# Designing an antibody Fv against the twin-arginine translocation pathway signal of Rhodospirillum rubrum

Target sequence: MSWSRRQALVLLAGALVPAGCGFRPMLADRPGAAGRGGASGALAGIYVHSVTYSKEEDARFGQEIRNALIDRLGLPDQPTYGLTLVGSLIRRSSGITKRDRTTRYTMSASITFQLRALDRAGVQPPKPLLSGTETSWAAYDVIGSPFANEMNERDAVSRTAEQIADQLYTRLGAYFSQAPAPAGRVL

Starting Fv, numbered sequentially along each chain: VH: QVQLKQSGAELVRPGASVKLSCKASGYTFNFRNMNWLKKRPGQGLEWIARIYLDTGGAYYNENFKDKATLTAEKSSSNVYMQLSSLTSEDSAVYFCARPAPGLPPGSGRALAVWGTGTTVTVSS VL: DIVMTQSQKFMSTSGGDRVSITCKTSQNVFTPVAWFQQKPGQSPKLLIYSASNRYTGVSDRFTGSGSGTEFIFTISYAQSEDLADYFCHQTGQTPQTFGAGTKLELK

Predicted starting complex, target first:
């Protein structure tokens, strides 16, 4: 009985492991694509850093933003860009009873971001390619039980996080879809 | 290998609630999110919601905000969707689905792994 | 919401021919568009992601192209196992949305 079939299957499985080529496809476009094929390749190269925040209570918002962005952008093995994020979350009373009890809050969420190209060693240069702020608002009621009020607040956090992630992803897509006039497209 | 096992078919009355389950197996640390989708005959898929297991954060399609509630048990890799106030419009096949852990960057939320589907029939 | 329109509900093939299915979006989609195959009684199967990338194990007979508001899925030579529903999907904006599908039938 030949042992080589079992060992050949093991060797074949080992040979199917990518042979140390650290590169993934950089481009999804075809020749003649309307100049937009490179945007998906560039977006795929963005590493999303952990969100920086000033208050520990904003950690959940930061985690939800990063999750939403990673869900859209992925986790690149060999990133070509870095995206740094600073988050803040502000709650303000926006509805009261005649007895001055808050019945409704407006939650204002913001993310300040910077996109930078990475060099050969992955070190970020000092000047960002794109920077800005994305904001979102959500209201929630606090007229129920303490548990219901907590769930309403968590839902508002989630709603603002998703809205900001949509906005930021669209802005990044628009940025990489634009061809710089003399420099050409960055991949 | 990620596999998604869904709970069995449900026959329910109008106005009732039902809780559907989706159990993930075959990985541990790369499971980040689970999506729920609705399919009625002759219609396209509708995305209902997504939940992240690390935070419990759930994100809902506005059209399902008052219909669906997602929960998760991270320890058992189970995700649940409760559908409330059922009507005949809720009769459908419901899928859980997620991105594969090994999808290349830039695949976005491409849903590579699907459950087998759970048929819900709301009989009048 | 972003509407994903597949104008052809049905398409016919005699086998061995080239089949192309178009998905138009109601607004510019910067995010990857995916294409799925679904056979009766089965779960959807991912074929194409990021508009043009084949998922692991998918035949090179399946290709995707397009950007912005128009995306095209092509079967270079259709075979009997390709008789199924095909639909597009966008993931860049919430809610995620799907085309209504195109059923590929034997002529």
């Amino acid at each position: 009985m030949s042992w080589s079939r079992r060992q050949a299957l093991v060797l074949l499985a080992g040979a199917l492991v990518p042979a140390g080529c650290g590169f993934r496809p950089m481009l999804a476009d075809r020749p003649g694509a309307a100049g937009r094929g490179g945007a998906s390749g560039a977006l795929a190269g963005i590493y999303v850093h952990s969100v920086t925040y000033s208050k520990e209570e904003d950690a959940r918002f930061g985690q939800e933003i990063r999750n939403a962005l990673i869900d859209r952008l992925g986790l690149p093995d060999q990133p070509t860009y870095g995206l740094t994020l600073v988050g803040s979350l502000i709650r303000r009373s926006s509805g009261i009873t005649k007895r001055d009890r808050t019945t409704r809050y407006t939650m204002s969420a913001s993310i300040t971001f910077q996109l930078r190209a990475l060099d050969r060693a992955g070190v970020q240069p000092p000047k960002p390619l794109l920077s800005g702020t994305e904001t979102s608002w959500a209201a929630y009621d606090v007229i129920g039980s303490p548990f219901a009020n907590e769930m309403n607040e968590r839902d508002a956090v989630s709603r603002t996080a998703e809205q900001i992630a949509d906005q930021l992803y669209t802005r990044l897509g628009a940025y990489f879809s634009q061809a710089p006039a003399p420099a050409g497209r960055v991949l | 290998q990620v596999q998604l096992k869904q709970s069995g078919a449900e026959l329910v009355r109008p106005g009732a609630s039902v809780k559907l389950s989706c159990k993930a197996s075959g990985y541990t640390f790369n499971f980040r999110n689970m999506n729920w989708l609705k399919k009625r005959p002759g219609q396209g898929l509708e995305w209902i919601a997504r939940i992240y297991l690390d935070t419990g954060g759930a994100y809902y399609n506005e059209n399902f905000k008052d219909k669906a509630t997602l929960t998760a048990e991270k320890s058992s890799s189970n995700v649940y969707m409760q559908l409330s106030s059922l009507t005949s419009e809720d009769s459908a096949v419901y899928f859980c689905a997620r991105p594969a852990p090994g999808l290349p960057p830039g695949s976005g939320r491409a849903l590579a792994v699907w459950g087998t589907g759970t048929t819900v029939t709301v009989s009048s | 919401d972003i509407v994903m329109t597949q104008s052809q509900k049905f398409m016919s093939t005699s086998g061995g021919d080239r089949v192309s299915i178009t998905c138009k979006t109601s607004q510019n989609v910067f995010t990857p568009v995916a294409w799925f195959q679904q056979k009766p009684g089965q779960s959807p199967k991912l074929l194409i992601y990021s508009a043009s990338n084949r998922y692991t194990g998918v035949s090179d007979r399946f290709t995707g192209s397009g950007s912005g508001t128009e995306f095209i899925f092509t079967i270079s030579y259709a075979q009997s196992e390709d008789l199924a529903d095909y639909f597009c999907h966008q993931t860049g904006q919430t809610p995620q949305t799907f085309g209504a599908g195109t059923k590929l039938e034997l002529k």

All structures and binding effects described here are computed, and none is measured.

## 1. Heavy-chain R109K

R109K in CDR-H3 is predicted to destabilize the complex severely. The arginine lies against target D71 and R72, hydrogen-bonds backbone to backbone with D71 and forms a salt bridge with E162. The lysine variant has no reliable pose, suggesting that positive charge alone cannot replace arginine's reach and flat guanidinium group.

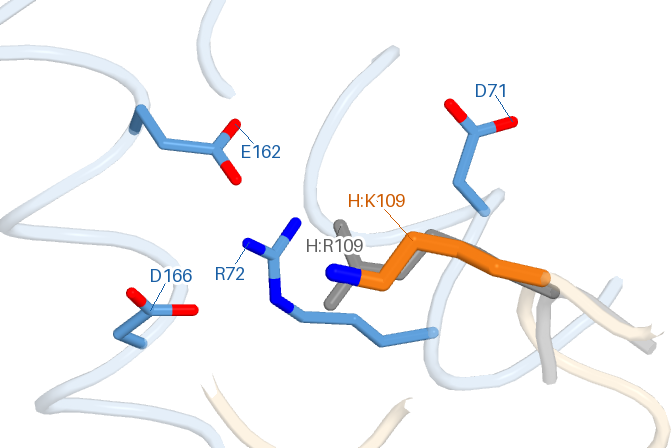
Heavy-chain R109K near target D71, R72 and E162, with the old side chain gray, the new one orange and target residues blue. In every panel, a dashed line is a polar contact in that particular model; the discussion ignores those that don't recur across predictions.

## 2. Heavy-chain R32N and Y52F, light-chain G92R

This variant is predicted to bind far worse. In the incumbent, heavy-chain R32 (CDR-H1) hydrogen-bonds to target N67, and Y52 (CDR-H2) rests on N67 and D71, hydrogen-bonding to the latter. Light-chain G92 (CDR-L3) grazes target R72, D166 and Y169. The changes shorten one donor, remove another and add charged bulk, but the model cannot place the variant, and no single change can be blamed.

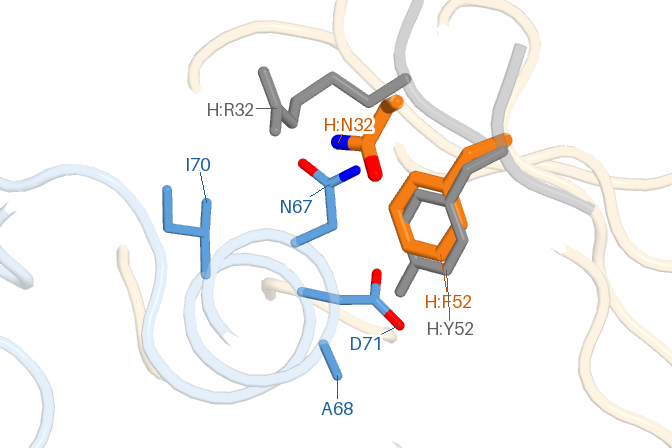
Heavy-chain Y52F and R32N near target N67 and D71, overlaid on the earlier pose.

## 3. Light-chain T94A

T94A in CDR-L3 is computed to be highly unfavorable. The threonine hydrogen-bonds to target R72, E162 and D166. Alanine leaves the docking uncertain, probably because this charged cluster needs the hydroxyl as a partner.

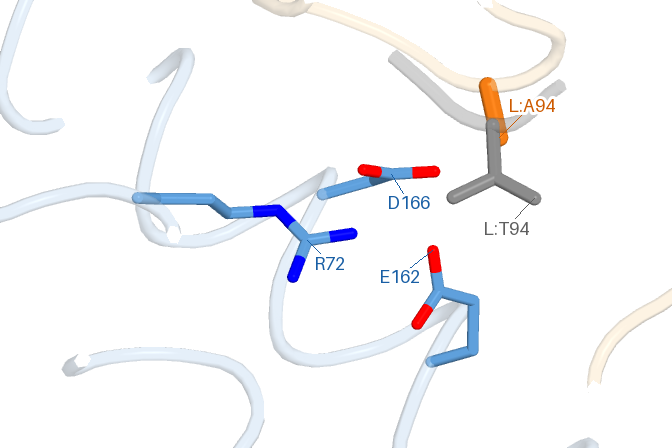
Light-chain T94A beside target R72, E162 and D166.

## 4. Heavy-chain G106R

With G106R in CDR-H3, the Fv is much less likely to bind, by the model. The glycine only brushes target A44 and L73, and no convincing pose emerges with arginine. A long, charged side chain may not fit here, or the loop may need glycine's flexibility.

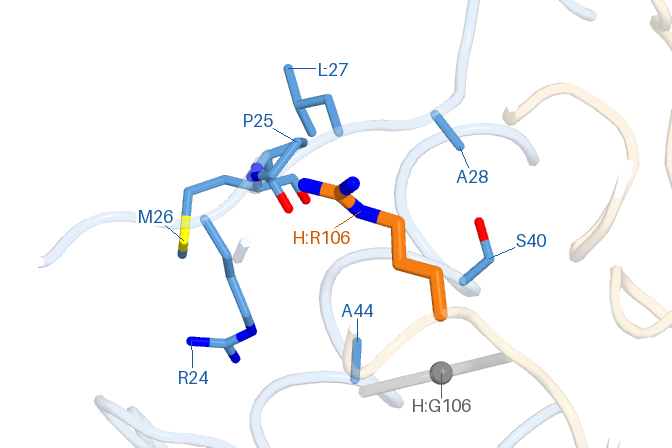
Heavy-chain G106R near target R24, S40 and A44, overlaid on the earlier pose.

## 5. Heavy-chain G108D

G108D, also in CDR-H3, is predicted to bind much worse. The glycine makes glancing contact with target D71 and R72. The variant's placement is uncertain, but a carboxylate here could repel D71 or distort the loop.

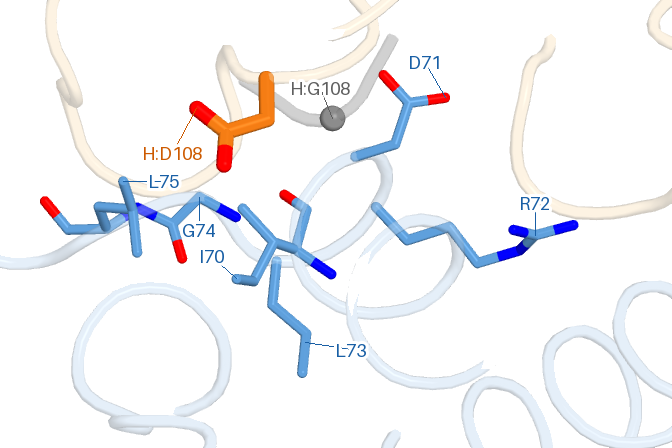
Heavy-chain G108D near target D71 and R72, overlaid on the earlier pose.

## 6. Heavy-chain G57E

G57E in CDR-H2 is predicted to destabilize the complex greatly. The glycine sits just within reach of target R60, E64 and S158. Glutamate yields no dependable pose. Crowding and repulsion from E64 plausibly outweigh any attraction to R60.

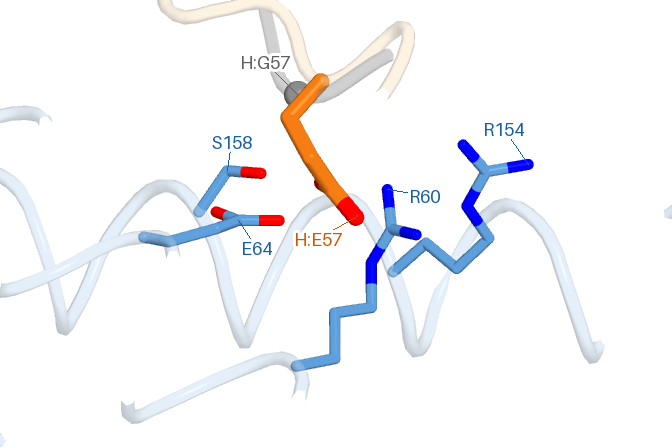
Heavy-chain G57E near target R60, E64 and S158, overlaid on the earlier pose.

## 7. Light-chain Q93S

Q93S in CDR-L3 is computed to be unfavorable. The glutamine hydrogen-bonds to target T170, and with serine the docking becomes doubtful. Serine is polar too, but probably too short to span that gap.

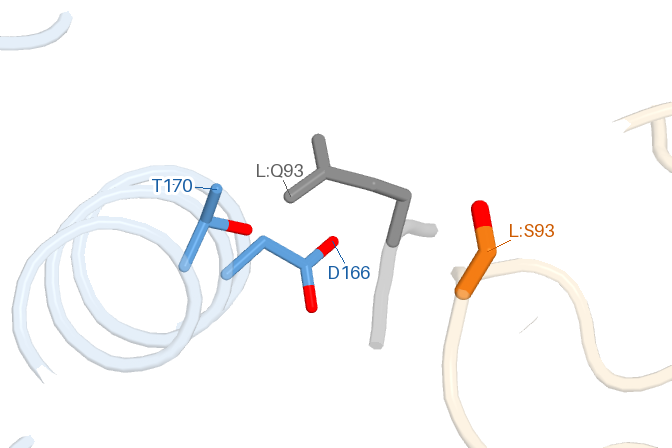
Light-chain Q93S beside target D166 and T170.

## 8. Heavy-chain Y59T

Y59T in CDR-H2 is predicted to bind far better, and it becomes the incumbent. Tyrosine hydrogen-bonds to target E64 and leans on S158 and E162, whereas threonine keeps only the E162 contact. The Fv shifts: heavy-chain T55 gains a hydrogen bond to E64, and heavy-chain R109 loses its backbone bond to D71. The gain may come from this reseating rather than from threonine's own contact.

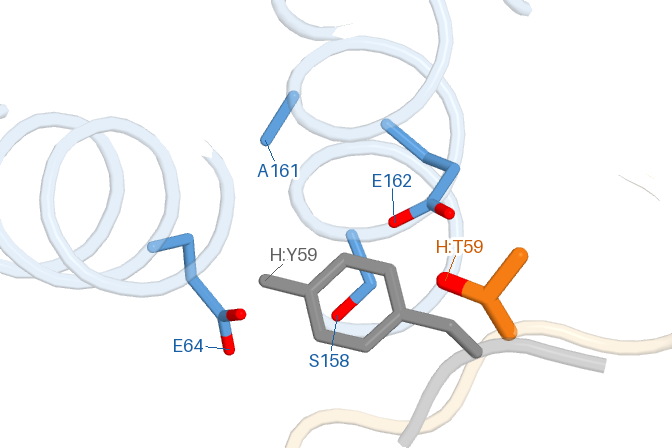
Heavy-chain Y59T near target E64, S158 and E162.

## 9. Heavy-chain N33M and A58T, light-chain T94K

By the model, this combination is far less likely to bind. Heavy-chain N33 (CDR-H1) hydrogen-bonds to target D71, and A58 (CDR-H2) skims D155 and S158. Light-chain T94 bonds to target R72, E162 and D166. The variant has no trustworthy pose. Losing the threonine hydroxyl is a likely factor, given variant 3, but the other changes may contribute.

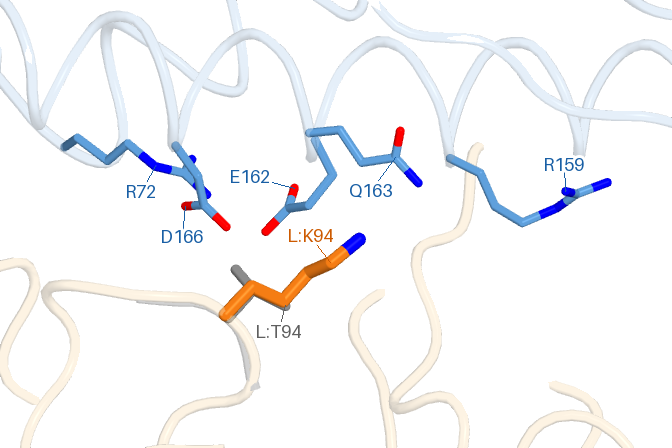
Light-chain T94K near target R72, E162 and D166, overlaid on the earlier pose.

## 10. Heavy-chain Y52F

On its own, Y52F is predicted to stabilize the complex, and it joins Y59T in the incumbent. The ring still lies against target N67, A68 and D71, while its hydrogen bond to D71 disappears. Heavy-chain R109 regains its backbone bond to D71, and heavy-chain G106 loses one to L73. The ring's packing seems to matter more than the hydroxyl. This casts suspicion on the other changes in variant 2, although that variant has a different background.

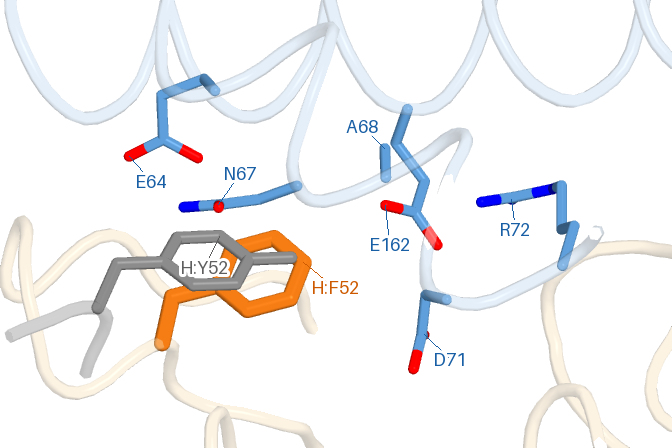
Heavy-chain Y52F beside target N67, A68 and D71.

## 11. Light-chain P32N

P32N in CDR-L1 is predicted to bind worse. Proline makes only light contact with target Y169, while asparagine presses against it and adds a hydrogen bond as the pose shifts. These contacts do not explain the loss. Proline's rigidity may help shape the loop.

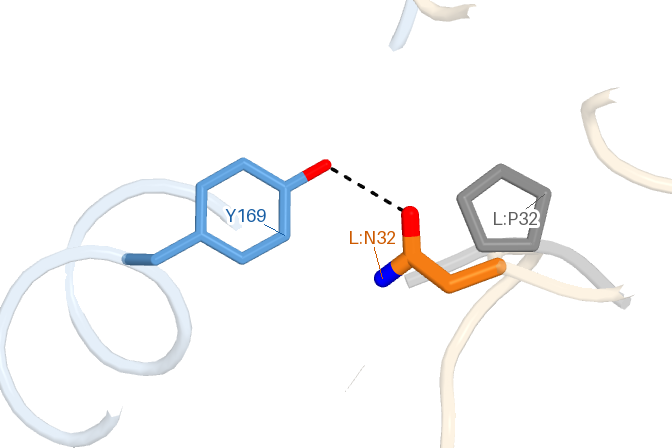
Light-chain P32N beside target Y169, with the old binder overlaid on the new pose.

## 12. Heavy-chain L103I

L103I in CDR-H3 leaves predicted binding essentially unchanged, and it is not kept. Leucine's backbone hydrogen-bonds to that of target L75, whereas isoleucine has no lasting contact. In the shifted pose, heavy-chain R50 gains a salt bridge with target D71 but nears the like-charged R72. Heavy-chain P105 meets target G74, and heavy-chain R109 loses its backbone bond to D71. These trades appear to cancel.

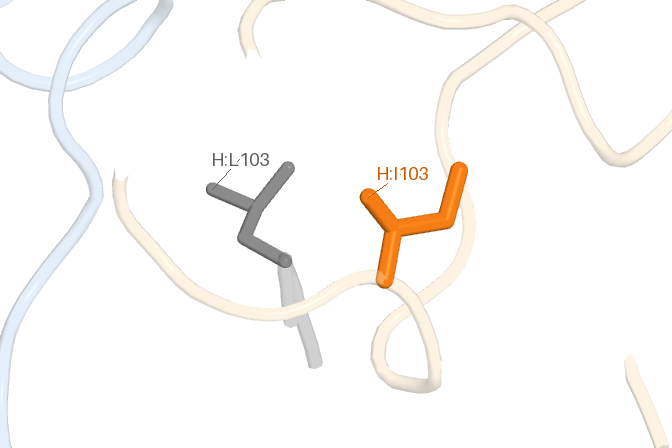
Heavy-chain L103I, with the old binder overlaid on the new pose and no target residue close enough to draw.

## 13. Heavy-chain R109Y

R109Y is predicted to destabilize the complex. Arginine now forms salt bridges with both target D71 and E162, besides its backbone bond and its packing on D71 and R72. Tyrosine retains only the packing on D71. Heavy-chain R50 picks up a salt bridge to D71, close to R72, and heavy-chain T59 hydrogen-bonds to E162, evidently without making up the loss. Together with R109K, this suggests the site needs both arginine's charge and its shape.

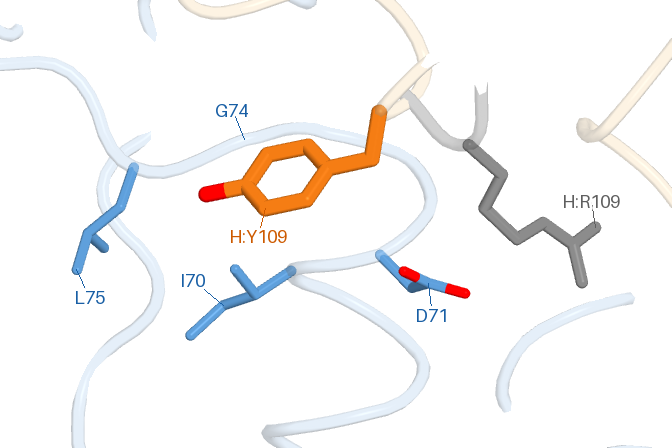
Heavy-chain R109Y near target D71 and G74, with the old binder overlaid on the new pose.

## 14. Heavy-chain G106Y and R109Y, light-chain T94V

The three changes together are computed to be very unfavorable, and the model finds no settled pose. Heavy-chain G106Y adds bulk beside target A44 and L73, and R109Y removes the charge that pairs with D71 and E162. Light-chain T94V keeps threonine's shape but drops the hydroxyl facing target R72 and E162. Each position has already proved sensitive alone, so all three may contribute.

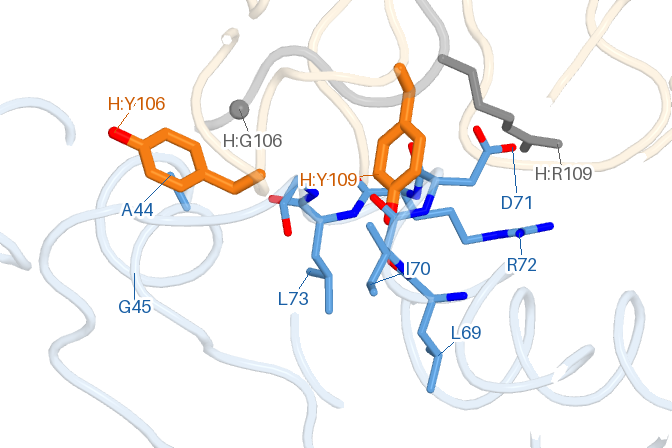
Heavy-chain R109Y and G106Y near target A44, D71 and L73, overlaid on the earlier pose.

## 15. Heavy-chain F31D, N33I and T59Y

This variant is predicted to bind better and takes over as the incumbent, retaining Y52F. In CDR-H1, neither F31 nor D31 contacts the target consistently, and I33 packs against target D71 where asparagine formed a hydrogen bond. The restored heavy-chain Y59 rests on target R159 as well as E162, without its original bond to E64. No change can be credited individually, but in light of variant 8, the value of tyrosine here seems to depend on its neighbors and the pose.

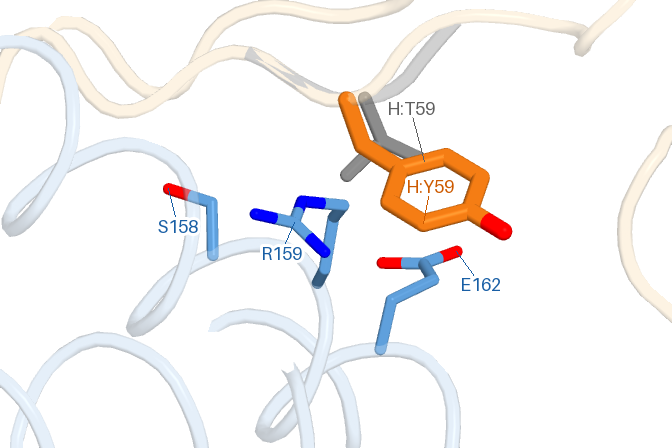
Heavy-chain T59Y beside target S158, R159 and E162.

## 16. Heavy-chain T55D

T55D in CDR-H2 makes binding much less likely, by the model. The threonine nestles against target Q63 and E64, hydrogen-bonds to E64 and makes a backbone hydrogen bond with R60. The aspartate variant cannot be placed reliably, probably because a donor facing E64 becomes a repelling charge.

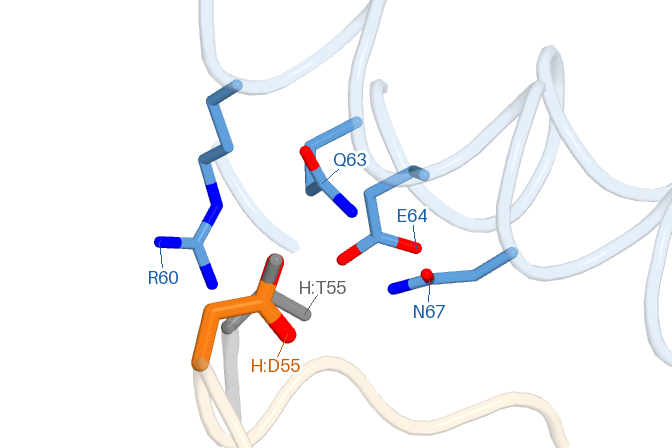
Heavy-chain T55D near target R60, Q63 and E64, overlaid on the earlier pose.

## 17. Heavy-chain R109G, light-chain T31I and Q93S

This set is predicted to bind far worse, with no credible pose. Heavy-chain R109G deletes the side chain that bridges target D71 and E162. Light-chain T31I (CDR-L1) puts a nonpolar group against target S40, and Q93S shortens a residue that reaches D166 and T170. Earlier single changes implicate R109G and Q93S, while the effect of T31I remains unknown.

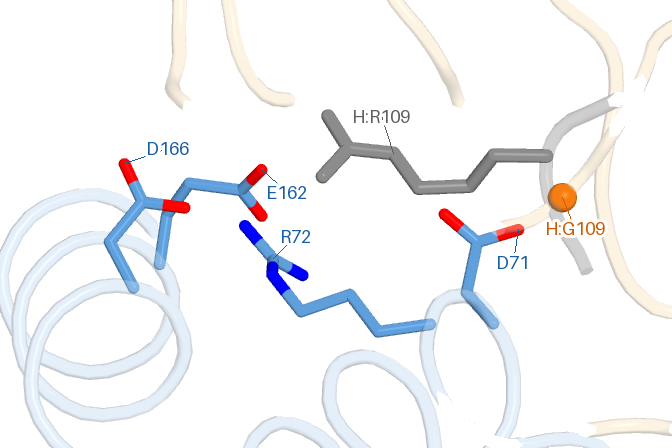
Heavy-chain R109G near target D71, R72 and E162, overlaid on the earlier pose.

## What the target wants from a binder

Variant 15 is the best design overall, predicted to bind far better than the start and with a confidently modelled interface. Its net changes are heavy-chain F31D, N33I and Y52F.

Final sequence: VH: QVQLKQSGAELVRPGASVKLSCKASGYTFNDRIMNWLKKRPGQGLEWIARIFLDTGGAYYNENFKDKATLTAEKSSSNVYMQLSSLTSEDSAVYFCARPAPGLPPGSGRALAVWGTGTTVTVSS VL: DIVMTQSQKFMSTSGGDRVSITCKTSQNVFTPVAWFQQKPGQSPKLLIYSASNRYTGVSDRFTGSGSGTEFIFTISYAQSEDLADYFCHQTGQTPQTFGAGTKLELK

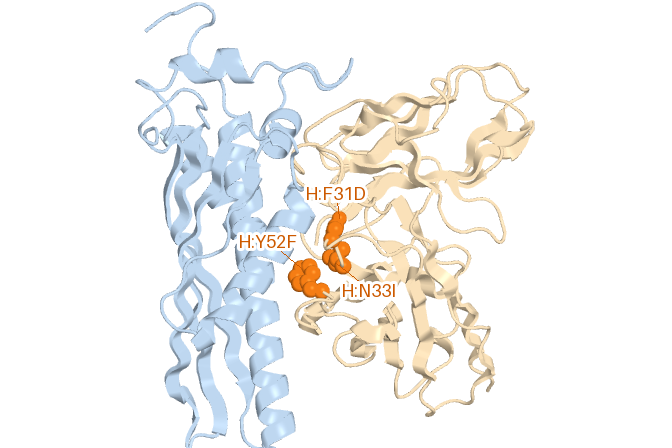
The final complex, with the target pale blue, the binder pale orange and side chains that differ from the start as orange spheres.

The predictions favor precise partners for the target's charged cluster of D71, R72, E162 and D166: arginine at heavy-chain 109 and the small hydroxyl-bearing threonine at light-chain 94. Heavy-chain R50 adds a salt bridge to E162, though it is never varied.

Around that core, the model prefers phenylalanine at heavy-chain 52 over target N67 and A68, and an uncharged donor at heavy-chain 55 for E64. Light-chain 93 appears to need glutamine's length to reach T170, and light-chain 32 does better with proline than asparagine beside Y169. Heavy-chain 33 accommodates isoleucine against D71, while heavy-chain 59 can take threonine or tyrosine against E162, depending on context.

The predictions argue against replacing heavy-chain G57, G106 or G108 with charged side chains, placing carboxylates beside target E64 or D71, and assuming that a similar residue can stand in at the core.